A tryptophan on a loop stood at one side of the binding site, beside a patch of β-strands rich in aromatic rings. The target was a PH domain-containing protein from Pneumocystis, possibly a single domain of it, and the binder was a 113-residue nanobody.

Target sequence: MKQTTLYDLNLRVLRMHYPSAISIIASSPYVVLYSFSESKKTWTKEHCEGTLFIFSTNKGYSYTILNRVSLESFSANLVCPDDLEYSDPYIIHKINNSIDKPIYLKKKTYVLDEIYGLWIWEAFDRQKISSVMINCAKRNVNT

Starting nanobody, numbered sequentially rather than by an antibody scheme: EVQLVESGGGVVQPGGSLRLSCVASRIIVRDFPMAWYRQTPGNQRDWLATIAPFGDTRYADSVKGRFTVSRDNAKNTVYLQMNSLRPEDTALYYCRDEFGGYWGQGTLVTVSS

Computed backbone of the complex, before any changes:
């Protein structure tokens, strides 16, 4: 039996959740999701933490956090680079609910102007992942 | 507003031990990555240790094996156990919420004979 690479295994796992995934652009082994409440002016940890994958499809680029603590994972499309900001040690992603609705967030999928924070465990991944996300969003402008 | 209050610093002889405490308010330490840093005069704050929300820990090479970060979620407190202290460990020690970016005021540790 031929040896399966780590890339091939990861892509197979990713495609079990997202059959449209074509390739993995970047990953980080452990990321924790937070959301910001503008009304309460506080961050709350979401019940979503695990491996981050940035991946391509025939419609553009997306990322997901494949959740280690439940079956429901978080994902978002990378469509506008201005929605993304690196603020060491985390990446902020302001999601426009008219265009990019997350698949998971406590069964609420239409809260306007949602602000998410991604805390990346591996410090040396942080700038690299943020740059890849921004670049993917730039390429996704016309979709 | 998030507050982090460090305590437990003091003067200790080389080879000695200290335990630092960081009591947090308006943040749940279980939910956020909490870290310890130290600063000597004229230098940047150096990262020492982090405890992640999922309980895993990571250490700078300079303190690995000598320092242990832990937490007591019921007391909303993060600890730094420092063993085998050396004169170069003399510094102002800070607790930090790594996600929110909040710092404590620091607690001074002096290691001298």
């Amino acid at each position: 039996m031929k040896q399966t690479t780590l890339y091939d295994l990861n892509l197979r796992v990713l495609r079990m959740h997202y059959p449209s995934a074509i390739s993995i652009i970047a990953s980080s082994p452990y990321v924790v999701l937070y959301s910001f409440s503008e009304s309460k002016k506080t961050w709350t940890k979401e019940h979503c933490e695990g491996t981050l994958f940035i991946f391509s499809t025939n419609k553009g680029y997306s990322y997901t956090i494949l959740n280690r603590v439940s079956l429901e994972s978080f994902s978002a499309n990378l469509v506008c680079p201005d929605d993304l900001e690196y603020s060491d040690p985390y990446i902020i992603h302001k999601i426009n609910n008219s265009i990019d609705k997350p698949i998971y967030l406590k069964k609420k999928t239409y809260v306007l102007d949602e602000i998410y924070g991604l805390w990346i465990w591996e410090a040396f991944d942080r700038q690299k992942i943020s740059s890849v996300m921004i670049n993917c969003a730039k390429r996704n402008v016309n979709t | 507003e998030v507050q982090l209050v460090e305590s437990g610093g003091g003067v200790v002889q080389p080879g000695g031990s200290l335990r630092l405490s960081c009591v947090a308010s308006r943040i749940i330490v279980r939910d956020f990555p909490m870290a310890w840093y130290r600063q000597t005069p004229g230098n940047q704050r150096d990262w020492l240790a982090t405890i992640a929300p999922f309980g895993d820990t990571r250490y700078a090479d300079s303190v690995k094996g000598r320092f242990t970060v832990s937490r007591d979620n019921a007391k909303n407190t993060v600890y730094l156990q420092m063993n085998s202290l050396r004169p170069e460990d003399t510094a102002l020690y800070y607790c930090r919420d790594e996600f929110g970016g909040y710092w404590g005021q620091g607690t001074l540790v002096t290691v001298s004979s």

Every structure and binding outcome here was predicted, and none was measured.

That tryptophan, the target's Trp121, touched Ala52, Phe54 and Arg58 of the nanobody's CDR2 loop. Nanobody Phe32 and Pro33 in CDR1 and Phe99 in CDR3 lay against the aromatic strands. Each step made replacements in the working design, the best so far, and was judged against it.

## Step 1: Phe32 and Arg58

Together, p.Phe32Ile and p.Arg58Met gave a far poorer predicted binder. Phe32 had rested on target Tyr34 and Trp43, while Arg58 had lain against target Trp121 and formed a salt bridge with Glu122. The variant could not be placed reliably, so the loss of the ring and the loss of the charge could not be told apart.

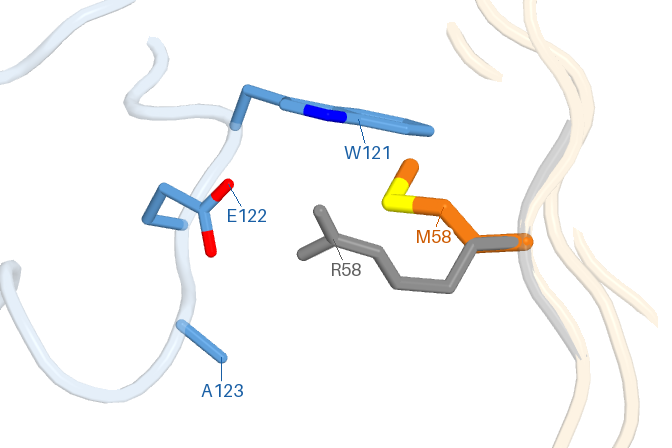
Close-up of p.Arg58Met, laid onto the earlier pose, with the old side chain gray, the new one orange, and target Trp121, Glu122 and Ala123 blue. These views use one predicted model apiece and draw its polar contacts as dashes; the text counts only contacts that most of the models share.

## Step 2: Phe54 and Phe99

The replacements p.Phe54Tyr and p.Phe99Tyr were expected to hurt binding badly. Phe54 had touched target Tyr30, Val32 and Trp121, and Phe99 had nestled among target Tyr34, Trp43, Tyr90, Gly117 and Trp119. No dependable pose emerged. Either added hydroxyl might have lacked room or a hydrogen-bonding partner.

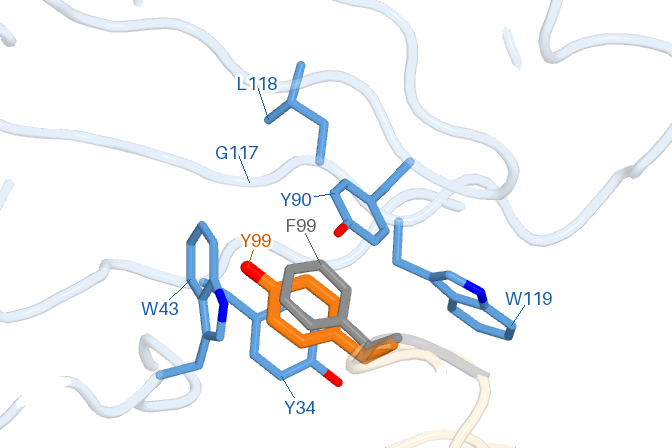
The p.Phe99Tyr replacement, laid onto the earlier pose, among target Tyr34, Trp43, Tyr90, Gly117, Leu118 and Trp119.

## Step 3: Phe54

Alone, p.Phe54Met left predicted binding about the same. Methionine kept target Tyr30, hydrogen-bonded to it through the backbone, and traded Val32 and Trp121 for Arg68. A ring therefore seemed dispensable here, but the working design retained phenylalanine.

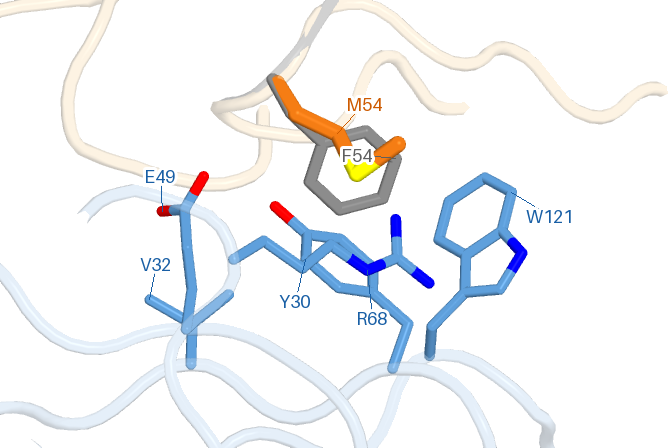
The p.Phe54Met replacement beside target Tyr30, Val32, Glu49, Arg68 and Trp121.

## Step 4: Phe32 and Arg58

Combining p.Phe32Ile with p.Arg58Lys produced a much poorer predicted binder, with no trustworthy pose. Unlike methionine, lysine preserved the positive charge that had paired with target Glu122. Suspicion thus fell on the nanobody's Ile32, which offered no flat face to target Tyr34 and Trp43.

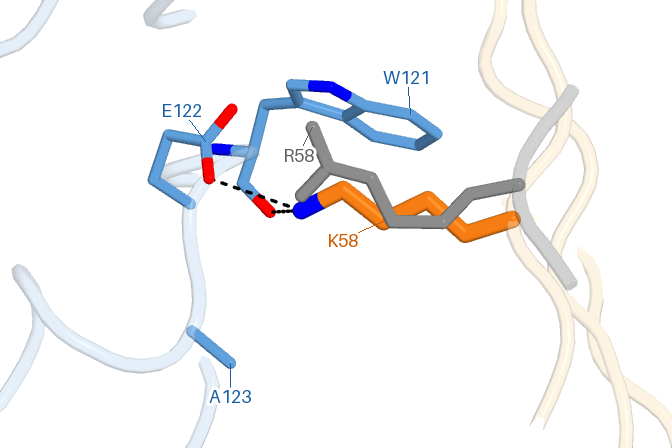
The p.Arg58Lys replacement near target Trp121, Glu122 and Ala123.

## Step 5: Phe32 and Arg58

The pair p.Phe32Trp and p.Arg58Asn was expected to hurt greatly, and the binder's position became uncertain. Tryptophan may have been too bulky against target Tyr34 and Trp43, and the short, neutral asparagine could not form a salt bridge with target Glu122. The starting sequence remained the working design.

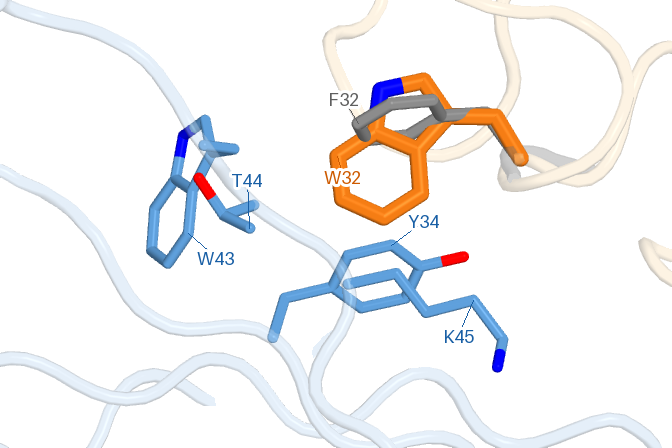
The p.Phe32Trp replacement, laid onto the earlier pose, with target Tyr34, Trp43, Thr44 and Lys45.

## Step 6: Asp56 and Gly100

With p.Asp56Tyr and p.Gly100Lys, the nanobody was a better predicted binder, and both were carried forward. In CDR2, Asp56 had only grazed target Trp121, whereas tyrosine lay against Tyr30, Arg68 and Trp121 and hydrogen-bonded to Arg68. Nanobody Phe54 exchanged target Trp121 for Val69, and Phe99 lost target Gly117. Position 100 in CDR3 made no lasting contact before or after, so the tyrosine was the likelier contributor, though it was not tested alone.

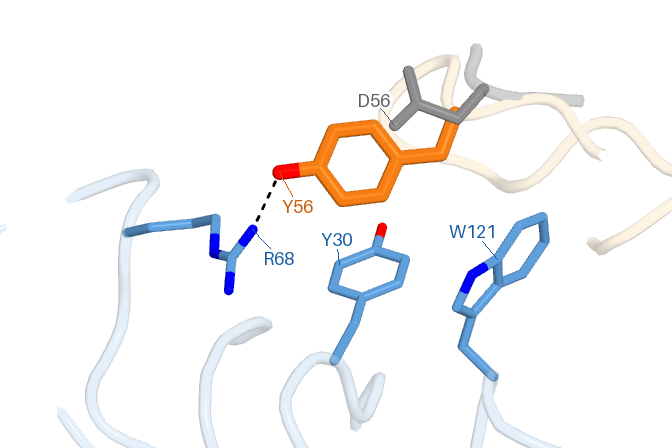
The p.Asp56Tyr replacement with target Tyr30, Arg68 and Trp121.

## Step 7: Arg58

On its own, p.Arg58Lys was expected to help, and it joined the working design. Like arginine, lysine lay against target Trp121 and hydrogen-bonded to its backbone. Yet it lost the salt bridge to target Glu122 and approached the similarly charged Arg126, so the contacts did not explain the gain. Although the background had changed, the result further implicated Ile32 in step 4.

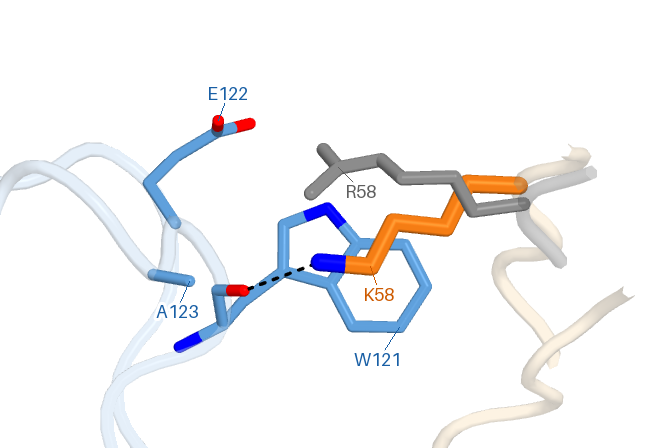
The p.Arg58Lys replacement alongside target Trp121, Glu122 and Ala123.

## Step 8: Pro33

The single replacement p.Pro33Tyr made a far poorer predicted binder. Proline had sat against target Trp119, and the variant found no reliable pose. Proline's compact ring suits an aromatic face and restrains the backbone, so tyrosine may have crowded the contact or loosened CDR1.

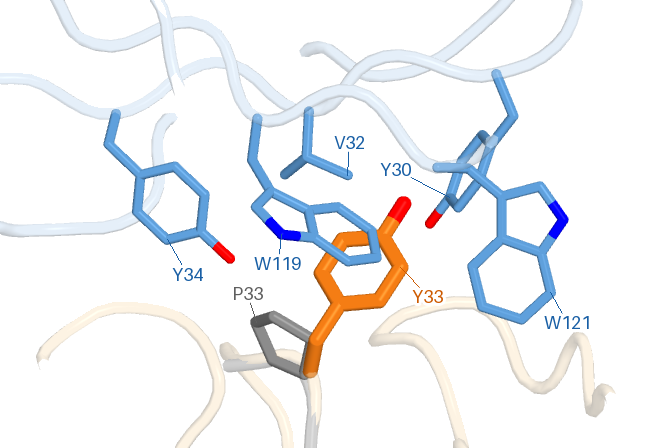
The p.Pro33Tyr replacement, laid onto the earlier pose, near target Tyr30, Val32, Tyr34, Trp119 and Trp121.

## Step 9: Asp31 and Phe54

Introducing p.Asp31Ile and p.Phe54Val was expected to hurt severely. In CDR1, Ile31 kept the backbone hydrogen bond to target Tyr34 and the contact with Lys45, but offered that lysine no opposite charge. Val54 still touched target Tyr30 and Glu49, but lost its backbone hydrogen bonds to both and its contacts with Arg68 and Val69. Nanobody Ala52 also left target Trp119. Branched valine may have disturbed the CDR2 backbone, though either replacement could have been responsible.

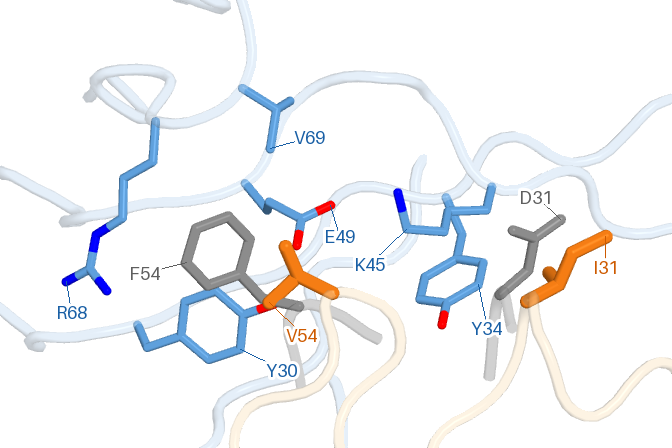
The p.Phe54Val and p.Asp31Ile replacements with target Tyr30, Tyr34, Lys45, Glu49, Arg68 and Val69.

## Step 10: Lys58 and Phe99

A much poorer predicted binder resulted from p.Lys58His and p.Phe99Leu, and its pose was unresolved. Histidine may have been too short to hold the backbone of target Trp121. Leucine, though hydrophobic, lacked the ring that had met target Tyr34, Trp43, Tyr90 and Trp119.

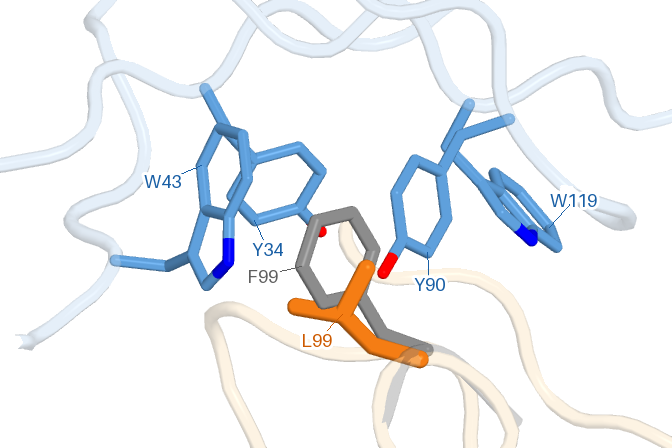
The p.Phe99Leu replacement, laid onto the earlier pose, among target Tyr34, Trp43, Tyr90 and Trp119.

## Step 11: Phe99

By itself, p.Phe99Trp was expected to hurt a great deal. Tryptophan kept all four aromatic partners and added target Gly117, but nanobody Ala52 lost target Tyr30 and Pro53 lost target Val32. The larger ring may have shifted the binder enough to unseat part of CDR2.

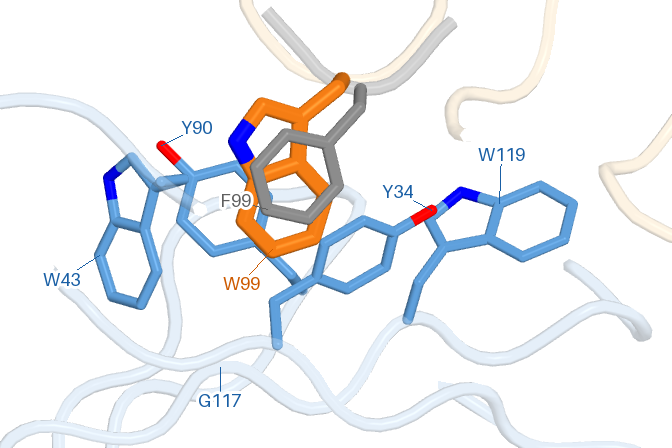
The p.Phe99Trp replacement among target Tyr34, Trp43, Tyr90, Gly117 and Trp119.

## Step 12: Pro33 and Phe99

The variant carrying p.Pro33Val and p.Phe99Glu was a far poorer predicted binder and had no dependable pose. Valine removed the proline ring from target Trp119. Glutamate put a charge where phenylalanine had met the aromatic cluster, a setting likely to repay little of the cost of shedding water.

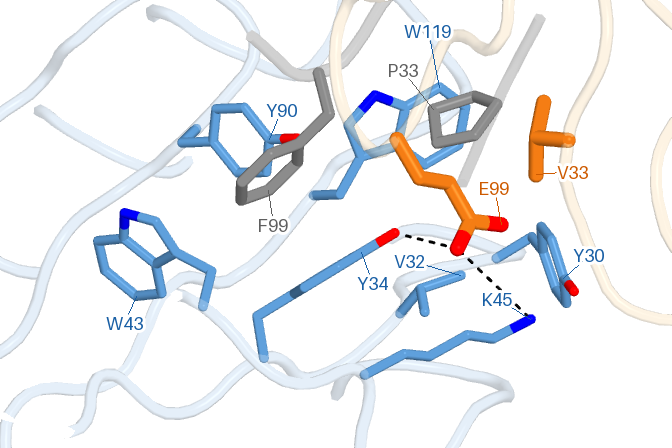
The p.Phe99Glu and p.Pro33Val replacements with target Tyr30, Val32, Tyr34, Trp43, Lys45, Tyr90 and Trp119.

## Step 13: Thr50 and Phe54

Jointly, p.Thr50Ile and p.Phe54Gly were expected to help, and both entered the working design. In CDR2, Thr50 had touched only target Trp121, while the more hydrophobic isoleucine reached Trp119 too. Gly54 gave up phenylalanine's packing and the hydrogen bond to target Glu49, keeping the backbone bond to Tyr30. Nanobody Ala52 lost target Tyr30, but Lys58 moved clear of target Arg126 and paired with Glu122. Better packing at position 50 or a freer backbone at 54 could each have contributed.

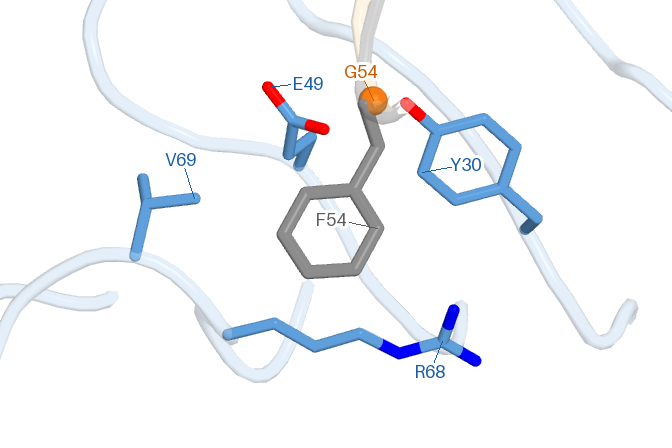
The p.Phe54Gly replacement beside target Tyr30, Glu49, Arg68 and Val69.

## Step 14: Ile50 and Phe99

The replacements p.Ile50Gln and p.Phe99Met yielded a poorer predicted binder. Polar glutamine kept target Trp121 but lost Trp119. Methionine touched the same four aromatic residues as phenylalanine, though perhaps less snugly. New contacts, from nanobody Ala52 to target Tyr30 and a hydrogen bond from Lys100 to target Thr42, evidently did not compensate.

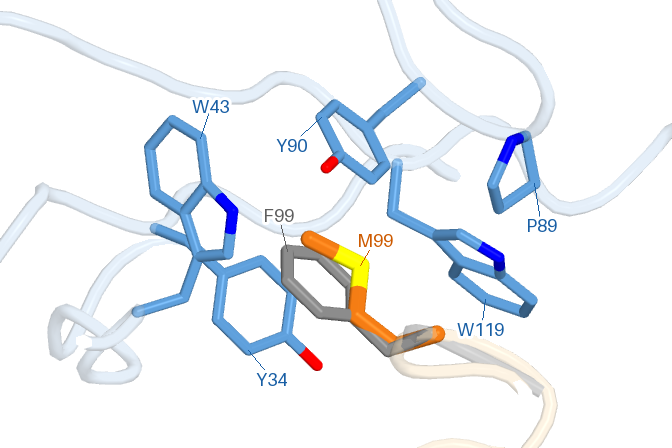
The p.Phe99Met replacement among target Tyr34, Trp43, Pro89, Tyr90 and Trp119.

## Step 15: Pro33 and Phe99

Pairing p.Pro33Leu with p.Phe99Asp was expected to hurt badly, and no convincing pose was found. As in step 12, the proline on target Trp119 was removed while an acid replaced the ring in the aromatic cluster. Either change could have sufficed.

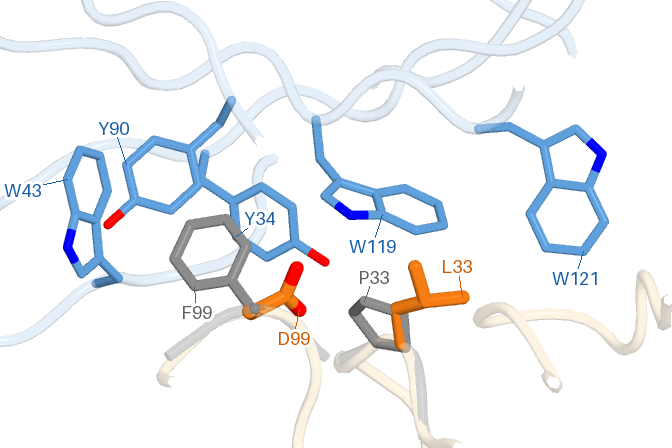
The p.Phe99Asp and p.Pro33Leu replacements, laid onto the earlier pose, with target Tyr34, Trp43, Tyr90, Trp119 and Trp121.

## Step 16: Pro53 and Phe99

With p.Pro53Arg and p.Phe99Ile, the nanobody was a far poorer predicted binder and could not be placed with confidence. In CDR2, Pro53 had rested on target Val32 and Lys45, where arginine might have met crowding and a like charge. Isoleucine probably fitted the aromatic cluster less well than a flat ring.

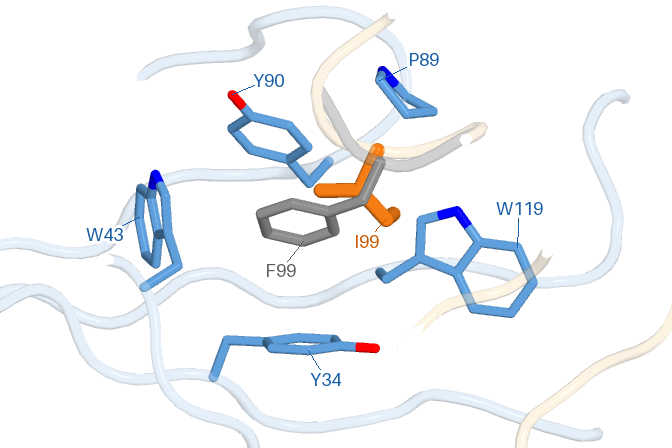
The p.Phe99Ile replacement, laid onto the earlier pose, among target Tyr34, Trp43, Pro89, Tyr90 and Trp119.

## The design and its site

The best design came from step 13 and carried p.Thr50Ile, p.Phe54Gly, p.Asp56Tyr, p.Arg58Lys and p.Gly100Lys. It was a far better predicted binder than the start, with a confidently modelled interface.

Final sequence: EVQLVESGGGVVQPGGSLRLSCVASRIIVRDFPMAWYRQTPGNQRDWLAIIAPGGYTKYADSVKGRFTVSRDNAKNTVYLQMNSLRPEDTALYYCRDEFKGYWGQGTLVTVSS

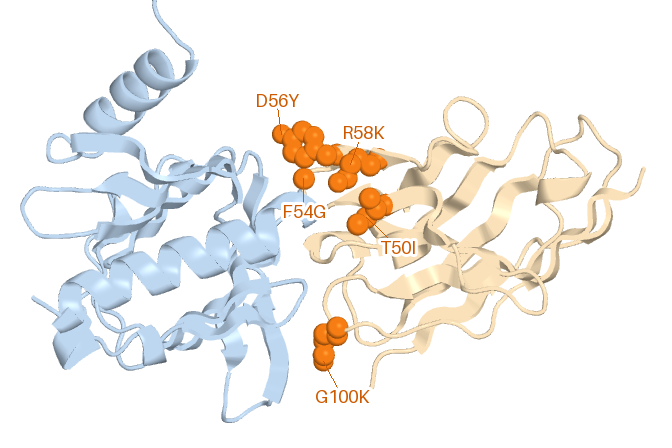
The whole final complex, with the target pale blue, the binder pale orange and side chains that differ from the start as orange spheres.

On the target's aromatic strands, the predictions favored the nanobody's original rings: Phe99 among Tyr34, Trp43, Tyr90 and Trp119, Phe32 on Tyr34 and Trp43, and Pro33 on Trp119. Nanobody Asp31 and Pro53 also stayed, both against target Lys45. Of these positions, only 33 and 99 were changed alone.

Around target Trp121, the predictions favored hydrophobic Ile50 alongside the small Ala52, a tyrosine at 56 that also hydrogen-bonded to target Arg68, and a lysine at 58 that reached the Trp121 backbone and Glu122. Binder position 54 needed no side chain, at least alongside Ile50, and held target Tyr30 through its backbone.

The predictions argued against replacing either nanobody proline or Phe32, against a polar side chain at 50, and most consistently against replacing Phe99, where every variant with a larger, aliphatic or charged residue was a poorer predicted binder.